Mutating a helical minibinder against a cyanobacterial protein

The target site posed a problem of mixed chemistry: its surface was crowded with arginines, interspersed with exposed backbone and a few hydrophobic side chains. It belonged to a putative nucleic-acid-binding protein from Cyanophyceae, implicated in transcription termination. The binder was a 78-residue miniprotein that faced it mainly with the first two of its three helices.

Target sequence: MKPNLRRCLSCQKVDLKQEFWRVVRVDSAVKLDVGMGRSAYICPNLNCLQLAQKKNRLGRSLRTQINPEIYEILKQRLSNA

Starting binder: SEVERFVRGIARWYREIMGKGLNASPMEIEQLMGRIYDALSEVRKSRLSRRTKRRLRRQLRRMLRDLERLLRAVRRAQ

This is the structural model for those sequences.
């Protein structure tokens, strides 16, 4: 696998890492796009976001509770695009 | 340093995955491999000593090779 490729947590699409939203756990905090820590990648669309939320795939992947505000922030990105 | 702490977290996750062996999830293996690639970039950009950078790069590359082998084995077993 090439160093810059990542896989969407929801739909399994493989693409360049910059084509995804990156959700990062840094210590006990969950951040978007930046930070050094365990990370998950999601396609920037509603279907992939909702699937990640519905099954708590993000929380399971990052091994932490996900503040629901994270999902609202990402939904807002889609509305503003 | 923040970079060294990052690598320690990677090493811990690596040991967990290797402990699962063929029961490890292909997606989790790929996620860790992605973090290792990012860690190699962060080590390169850091102000750590040359000796420390060499040690960390060697450690990260070793883990990456092991994970690549495990990923192939897991996929073949499915």
């Amino acid at each position: 696998m090439k160093p810059n490729l990542r896989r969407c947590l929801s739909c399994q699409k493989v693409d360049l890492k910059q084509e995804f939203w990156r959700v990062v756990r840094v210590d006990s905090a969950v951040k978007l796009d930046v930070g050094m820590g365990r990370s998950a990648y999601i396609c920037p669309n509603l279907n992939c976001l909702q699937l990640a939320q519905k099954k708590n795939r993000l929380g399971r992947s990052l091994r932490t509770q996900i503040n629901p505000e994270i999902y609202e922030i990402l939904k807002q990105r889609l509305s503003n695009a | 340093s923040e970079v060294e702490r990052f690598v320690r977290g990677i090493a811990r996750w690596y040991r967990e995955i290797m402990g699962k062996g063929l029961n490890a999830s292909p997606m989790e293996i790929e996620q860790l491999m992605g973090r290792i690639y990012d860690a190699l970039s962060e080590v390169r950009k850091s102000r750590l000593s040359r000796r420390t950078k060499r040690r960390l790069r060697r450690q990260l590359r070793r883990m990456l090779r092991d994970l690549e082998r495990l990923l192939r084995a897991v996929r073949r077993a499915q």

All structures and binding outcomes here were predicted by computer, and none was measured. Each design was made from the parent sequence, meaning the best one up to that point, and compared with it. Mutations were always in the binder.

Glu2 to Ile, at the start of helix 1, made the modelled interface deteriorate sharply. Glu2 had rested against the target's Met36, and although isoleucine might seem a natural partner for methionine, the mutant could not be placed reliably on the target.

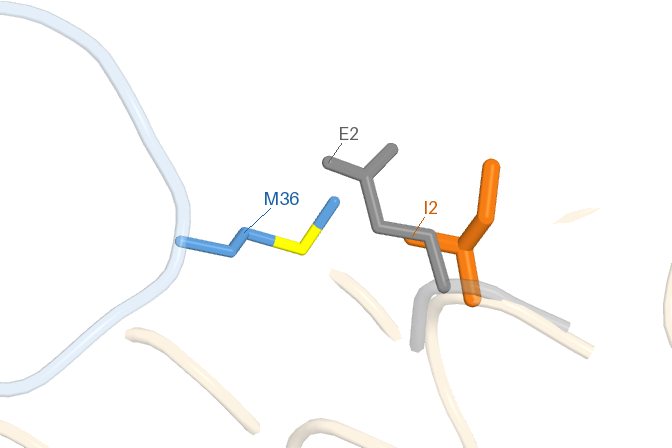
Glu2 to Ile near target Met36, overlaid on the parent's pose, with the old side chain gray, the new one orange and target residues blue. Each close-up shows one of several predicted models, with close polar atoms joined by dashes; only those that persist from model to model count as bonds in the text.

With Arg35 to Glu, in helix 2, the modelled interface improved greatly. The arginine had hydrogen bonded to the target's Ser39, Tyr41 and Gly37 backbone, but lay close to the positive charge of target Arg22. Glutamate instead leaned against target Arg38 and bonded to the Ser39 backbone. Binder Gln31 also gained a bond to that backbone, while binder Met27 lost touch with target Leu9. Relief of charge repulsion probably outweighed the lost bonds. This design became the parent sequence.

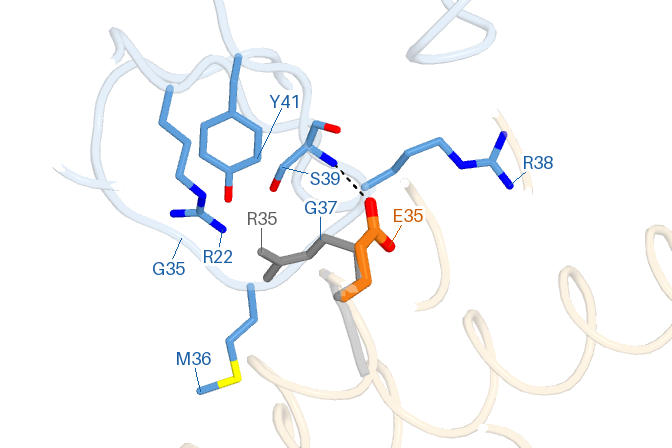
Arg35 to Glu, with target Arg22, Gly37, Arg38, Ser39 and Tyr41.

A large deterioration of the modelled interface followed Glu2 to Trp. Where glutamate had touched target Met36, a second hydrophobic replacement left no dependable binding arrangement to inspect.

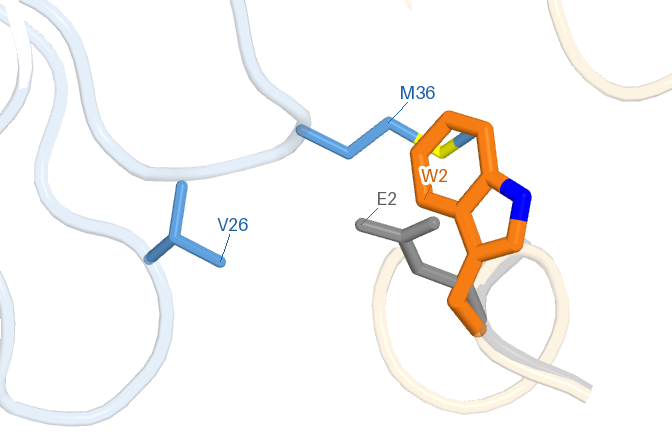
Glu2 to Trp, overlaid on the parent's pose, with target Val26 and Met36.

Glu2 to Phe and Glu35 to Lys were made together, and the modelled interface deteriorated severely. No trustworthy complex emerged. Lysine restored a positive charge at the position facing target Arg38, a plausible liability, but its effect could not be separated from that of the phenylalanine.

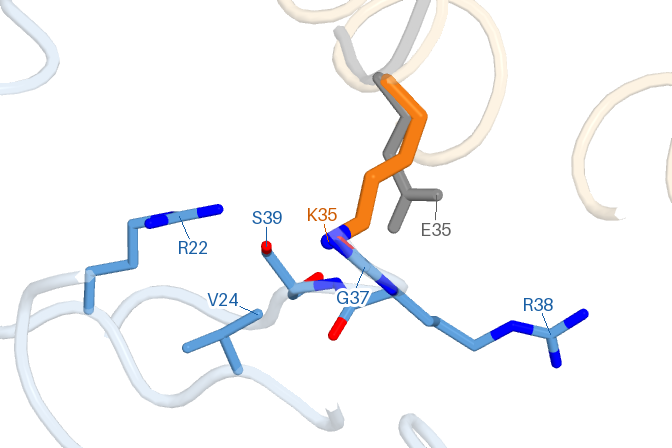
Glu35 to Lys, overlaid on the parent's pose, with target Arg22, Arg38 and Ser39.

Glu2 to Asp left the modelled interface essentially unchanged. The shorter acid still reached target Met36, suggesting that polarity mattered more here than exact length. The parent sequence kept Glu2.

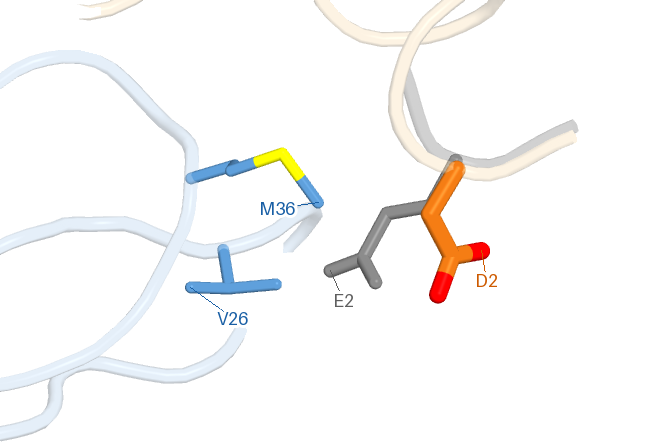
Glu2 to Asp, with target Val26 and Met36.

Pairing Glu2 to Trp with Glu35 to His made the modelled interface deteriorate greatly. Tryptophan lay against target Met36, but binder Val3 lost its contact there. Histidine stayed against target Arg38 without the hydrogen bond to the Ser39 backbone. Since the tryptophan had been very damaging alone, the histidine's share was unclear.

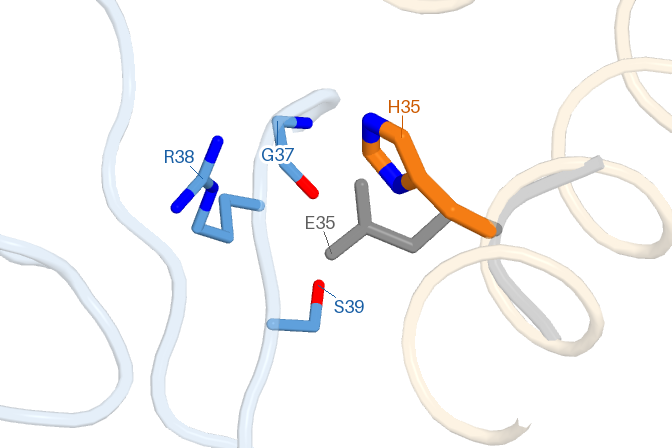
Glu35 to His, with target Gly37, Arg38 and Ser39.

After Tyr37 to Phe, in helix 2, the modelled interface held steady. The ring kept its contact with target Pro3 and added the neighbouring Lys2, so the hydroxyl appeared dispensable. The mutation was not carried forward.

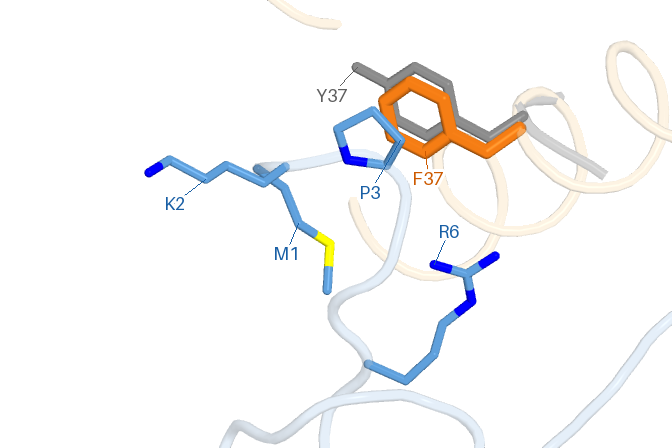
Tyr37 to Phe, with target Met1, Lys2, Pro3 and Arg6.

When Glu30 to Asp was combined with Glu35 to Pro, the modelled interface deteriorated. Asp30 preserved the salt bridge to target Arg7 and touched target Met1, whereas proline only grazed target Ser39, giving up the glutamate's backbone bond and Arg38 contact. Binder Gln31 lost its bond to Ser39 and binder Glu28 its bridge to target Arg63, although binder Glu16 gained one to Arg38. Proline, which tends to disrupt helices, was the likelier cause, but neither mutation was tested alone.

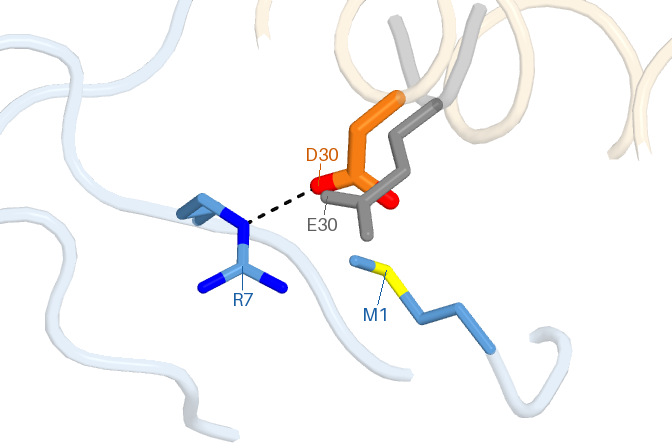
Glu30 to Asp, with target Met1 and Arg7.

Phe6 to Trp with Glu16 to Val, both in helix 1, made no appreciable difference to the modelled interface. The larger ring covered the same target residues, Met36 and Gly37. Valine gave up a salt bridge to target Arg63, and binder Glu35 lost its bond to the target's Ser39 backbone. Either these losses cost little or the tryptophan offset them, and neither mutation was kept.

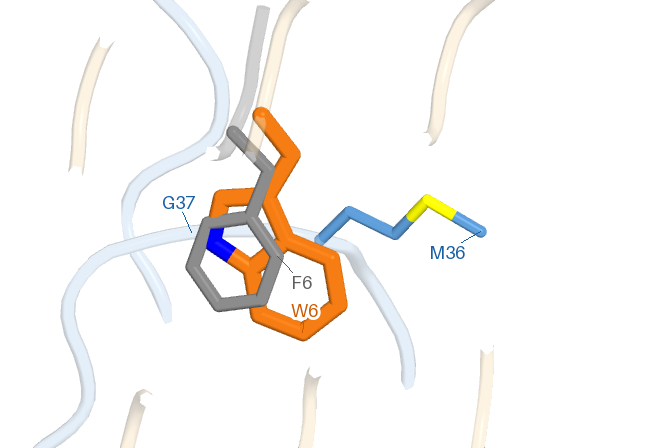
Phe6 to Trp, with target Met36 and Gly37.

The charge reversal Arg5 to Glu left the modelled interface much as it was. Neither side chain made a lasting contact with the target from this helix 1 position, and Arg5 stayed.

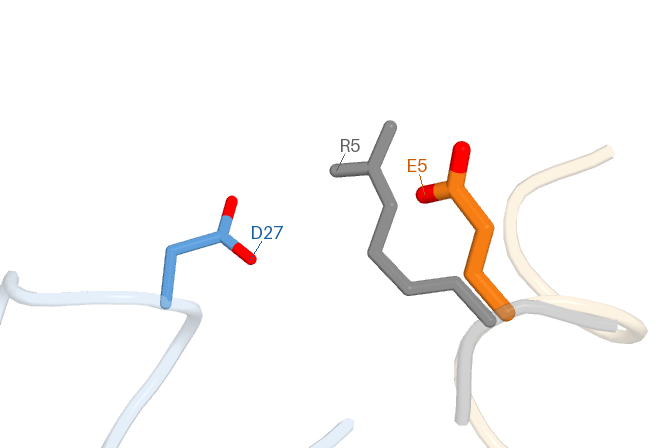
Arg5 to Glu, with target Asp27.

Phe6 to Arg caused the modelled interface to deteriorate. Arginine retained the contacts with target Met36 and Gly37 and even bonded to the Gly37 backbone, but it brought a positive charge near target Arg22. As at binder position 35, that repulsion seemed to count for more than hydrogen bonding.

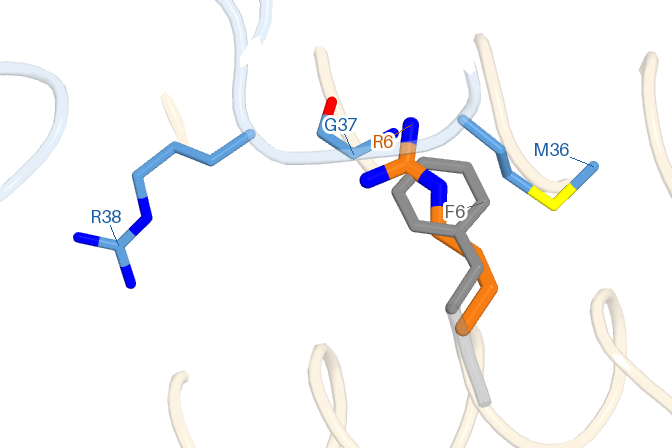
Phe6 to Arg, with target Met36, Gly37 and Arg38.

In the design carrying Glu2 to Arg and Met27 to Phe, the modelled interface improved. Arg2 lay against target Met36 as glutamate had. In helix 2, Met27 had touched only target Gln12 in the parent sequence, while phenylalanine spread across target Arg7, Leu9 and Gln12. This broader packing offered a plausible explanation, although neither mutation was isolated. Both entered the parent sequence.

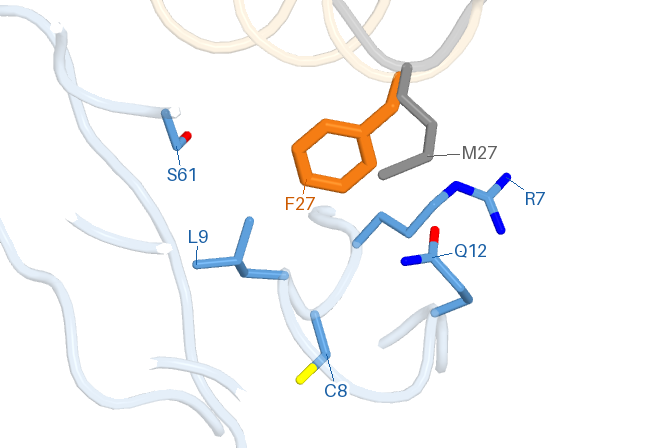
Met27 to Phe, with target Arg7, Leu9 and Gln12.

Phe27 to Tyr had little effect on the modelled interface and was not retained. The ring still covered target Arg7 and Leu9, and the loss of Gln12 from that patch carried no evident cost.

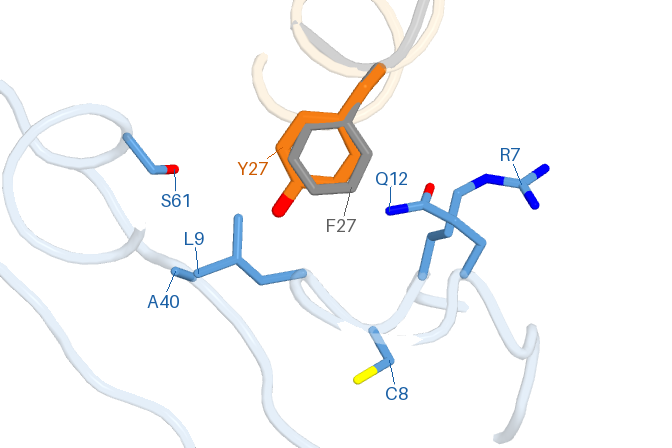
Phe27 to Tyr, with target Arg7, Leu9 and Gln12.

Arg2 to Tyr together with Glu30 to Met brought a steep deterioration of the modelled interface. The binder's placement became uncertain. Methionine could not replace the glutamate's salt bridge to target Arg7, and tyrosine put another aromatic ring at the position beside target Met36, so either mutation or both could have been responsible.

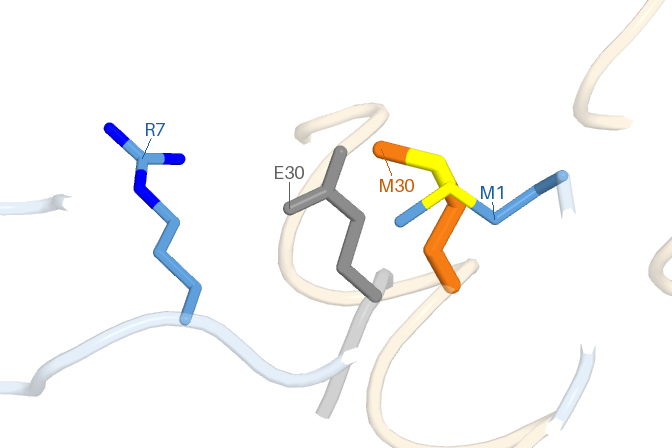
Glu30 to Met, with target Met1 and Arg7.

With Glu28 to Gln, in helix 2, the modelled interface stayed about the same. The neutral amide lost the salt bridge to target Arg63 and found no steady partner, which suggested that this bridge contributed little. Glu28 remained in the parent sequence.

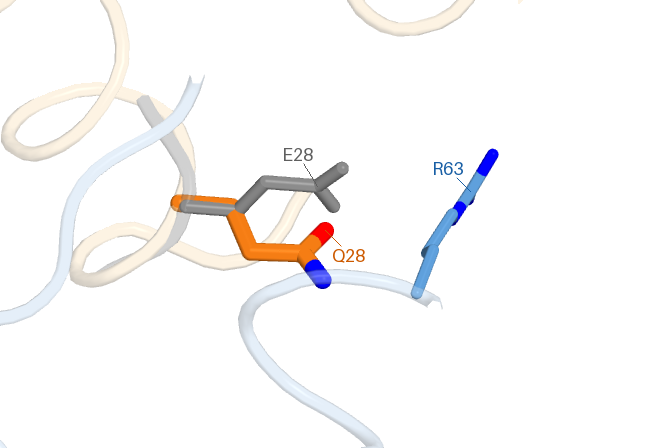
Glu28 to Gln, with target Arg63.

Trp13 to Asp, in helix 1, improved the modelled interface. Tryptophan had rested against target Arg38, and aspartate formed a salt bridge with it. Binder Gln31 also gained a hydrogen bond to Arg38, and binder Asp38 a salt bridge to target Arg22. A small acid apparently suited this basic patch better than a large ring, and the design became the parent sequence.

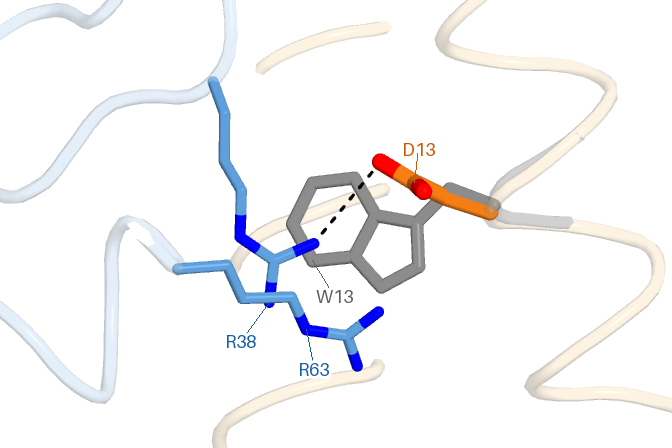
Trp13 to Asp, with target Arg38 and Arg63.

Arg5 to Glu, tried on this new parent sequence, produced no real change in the modelled interface. Arg5 now had a salt bridge to target Asp27, which the mutation replaced with two neighbouring negative charges, and binder Arg2 lost contact with target Met36. The contacts did not explain why this was tolerated. The mutation was not kept.

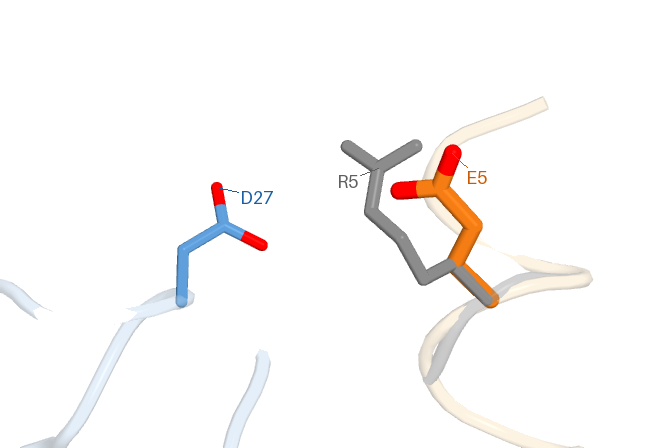
Arg5 to Glu, with target Asp27.

The best design overall carried Glu2 to Arg, Trp13 to Asp, Met27 to Phe and Arg35 to Glu. Its modelled interface was greatly improved over the starting binder's and was predicted with confidence.

Final binder: SRVERFVRGIARDYREIMGKGLNASPFEIEQLMGEIYDALSEVRKSRLSRRTKRRLRRQLRRMLRDLERLLRAVRRAQ

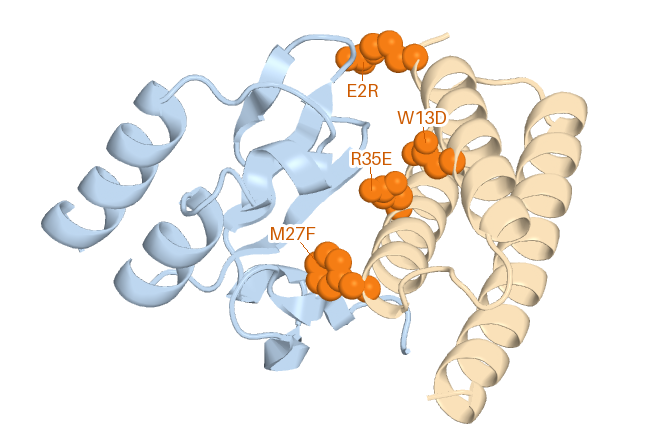
The whole final complex, with the target pale blue, the binder pale orange and the side chains that differ from the start as orange spheres.

The predictions favored a binder that met the target's Arg22 and Arg38 region with acids. Glutamate at binder position 35 gave the largest gain, and aspartate at 13 added to it. Around them, binder Asp38 paired with target Arg6, Lys17 and Arg22, binder Glu30 paired with target Arg7, and binder Gln31 supplied hydrogen bonds, though none of these three was tested alone. Aromatic rings suited binder position 6, over target Met36 and Gly37, and position 27, over target Arg7 and Leu9. The binder's Tyr37 hydroxyl and the charges at its positions 5 and 28 mattered little when tested.

At binder position 2, the predictions favored a charged side chain of either sign, since every design with isoleucine or an aromatic residue there fared far worse. They also argued against arginine at positions 6 and 35, close to target Arg22, even when it offered hydrogen bonds, and less certainly against proline in the middle of helix 2.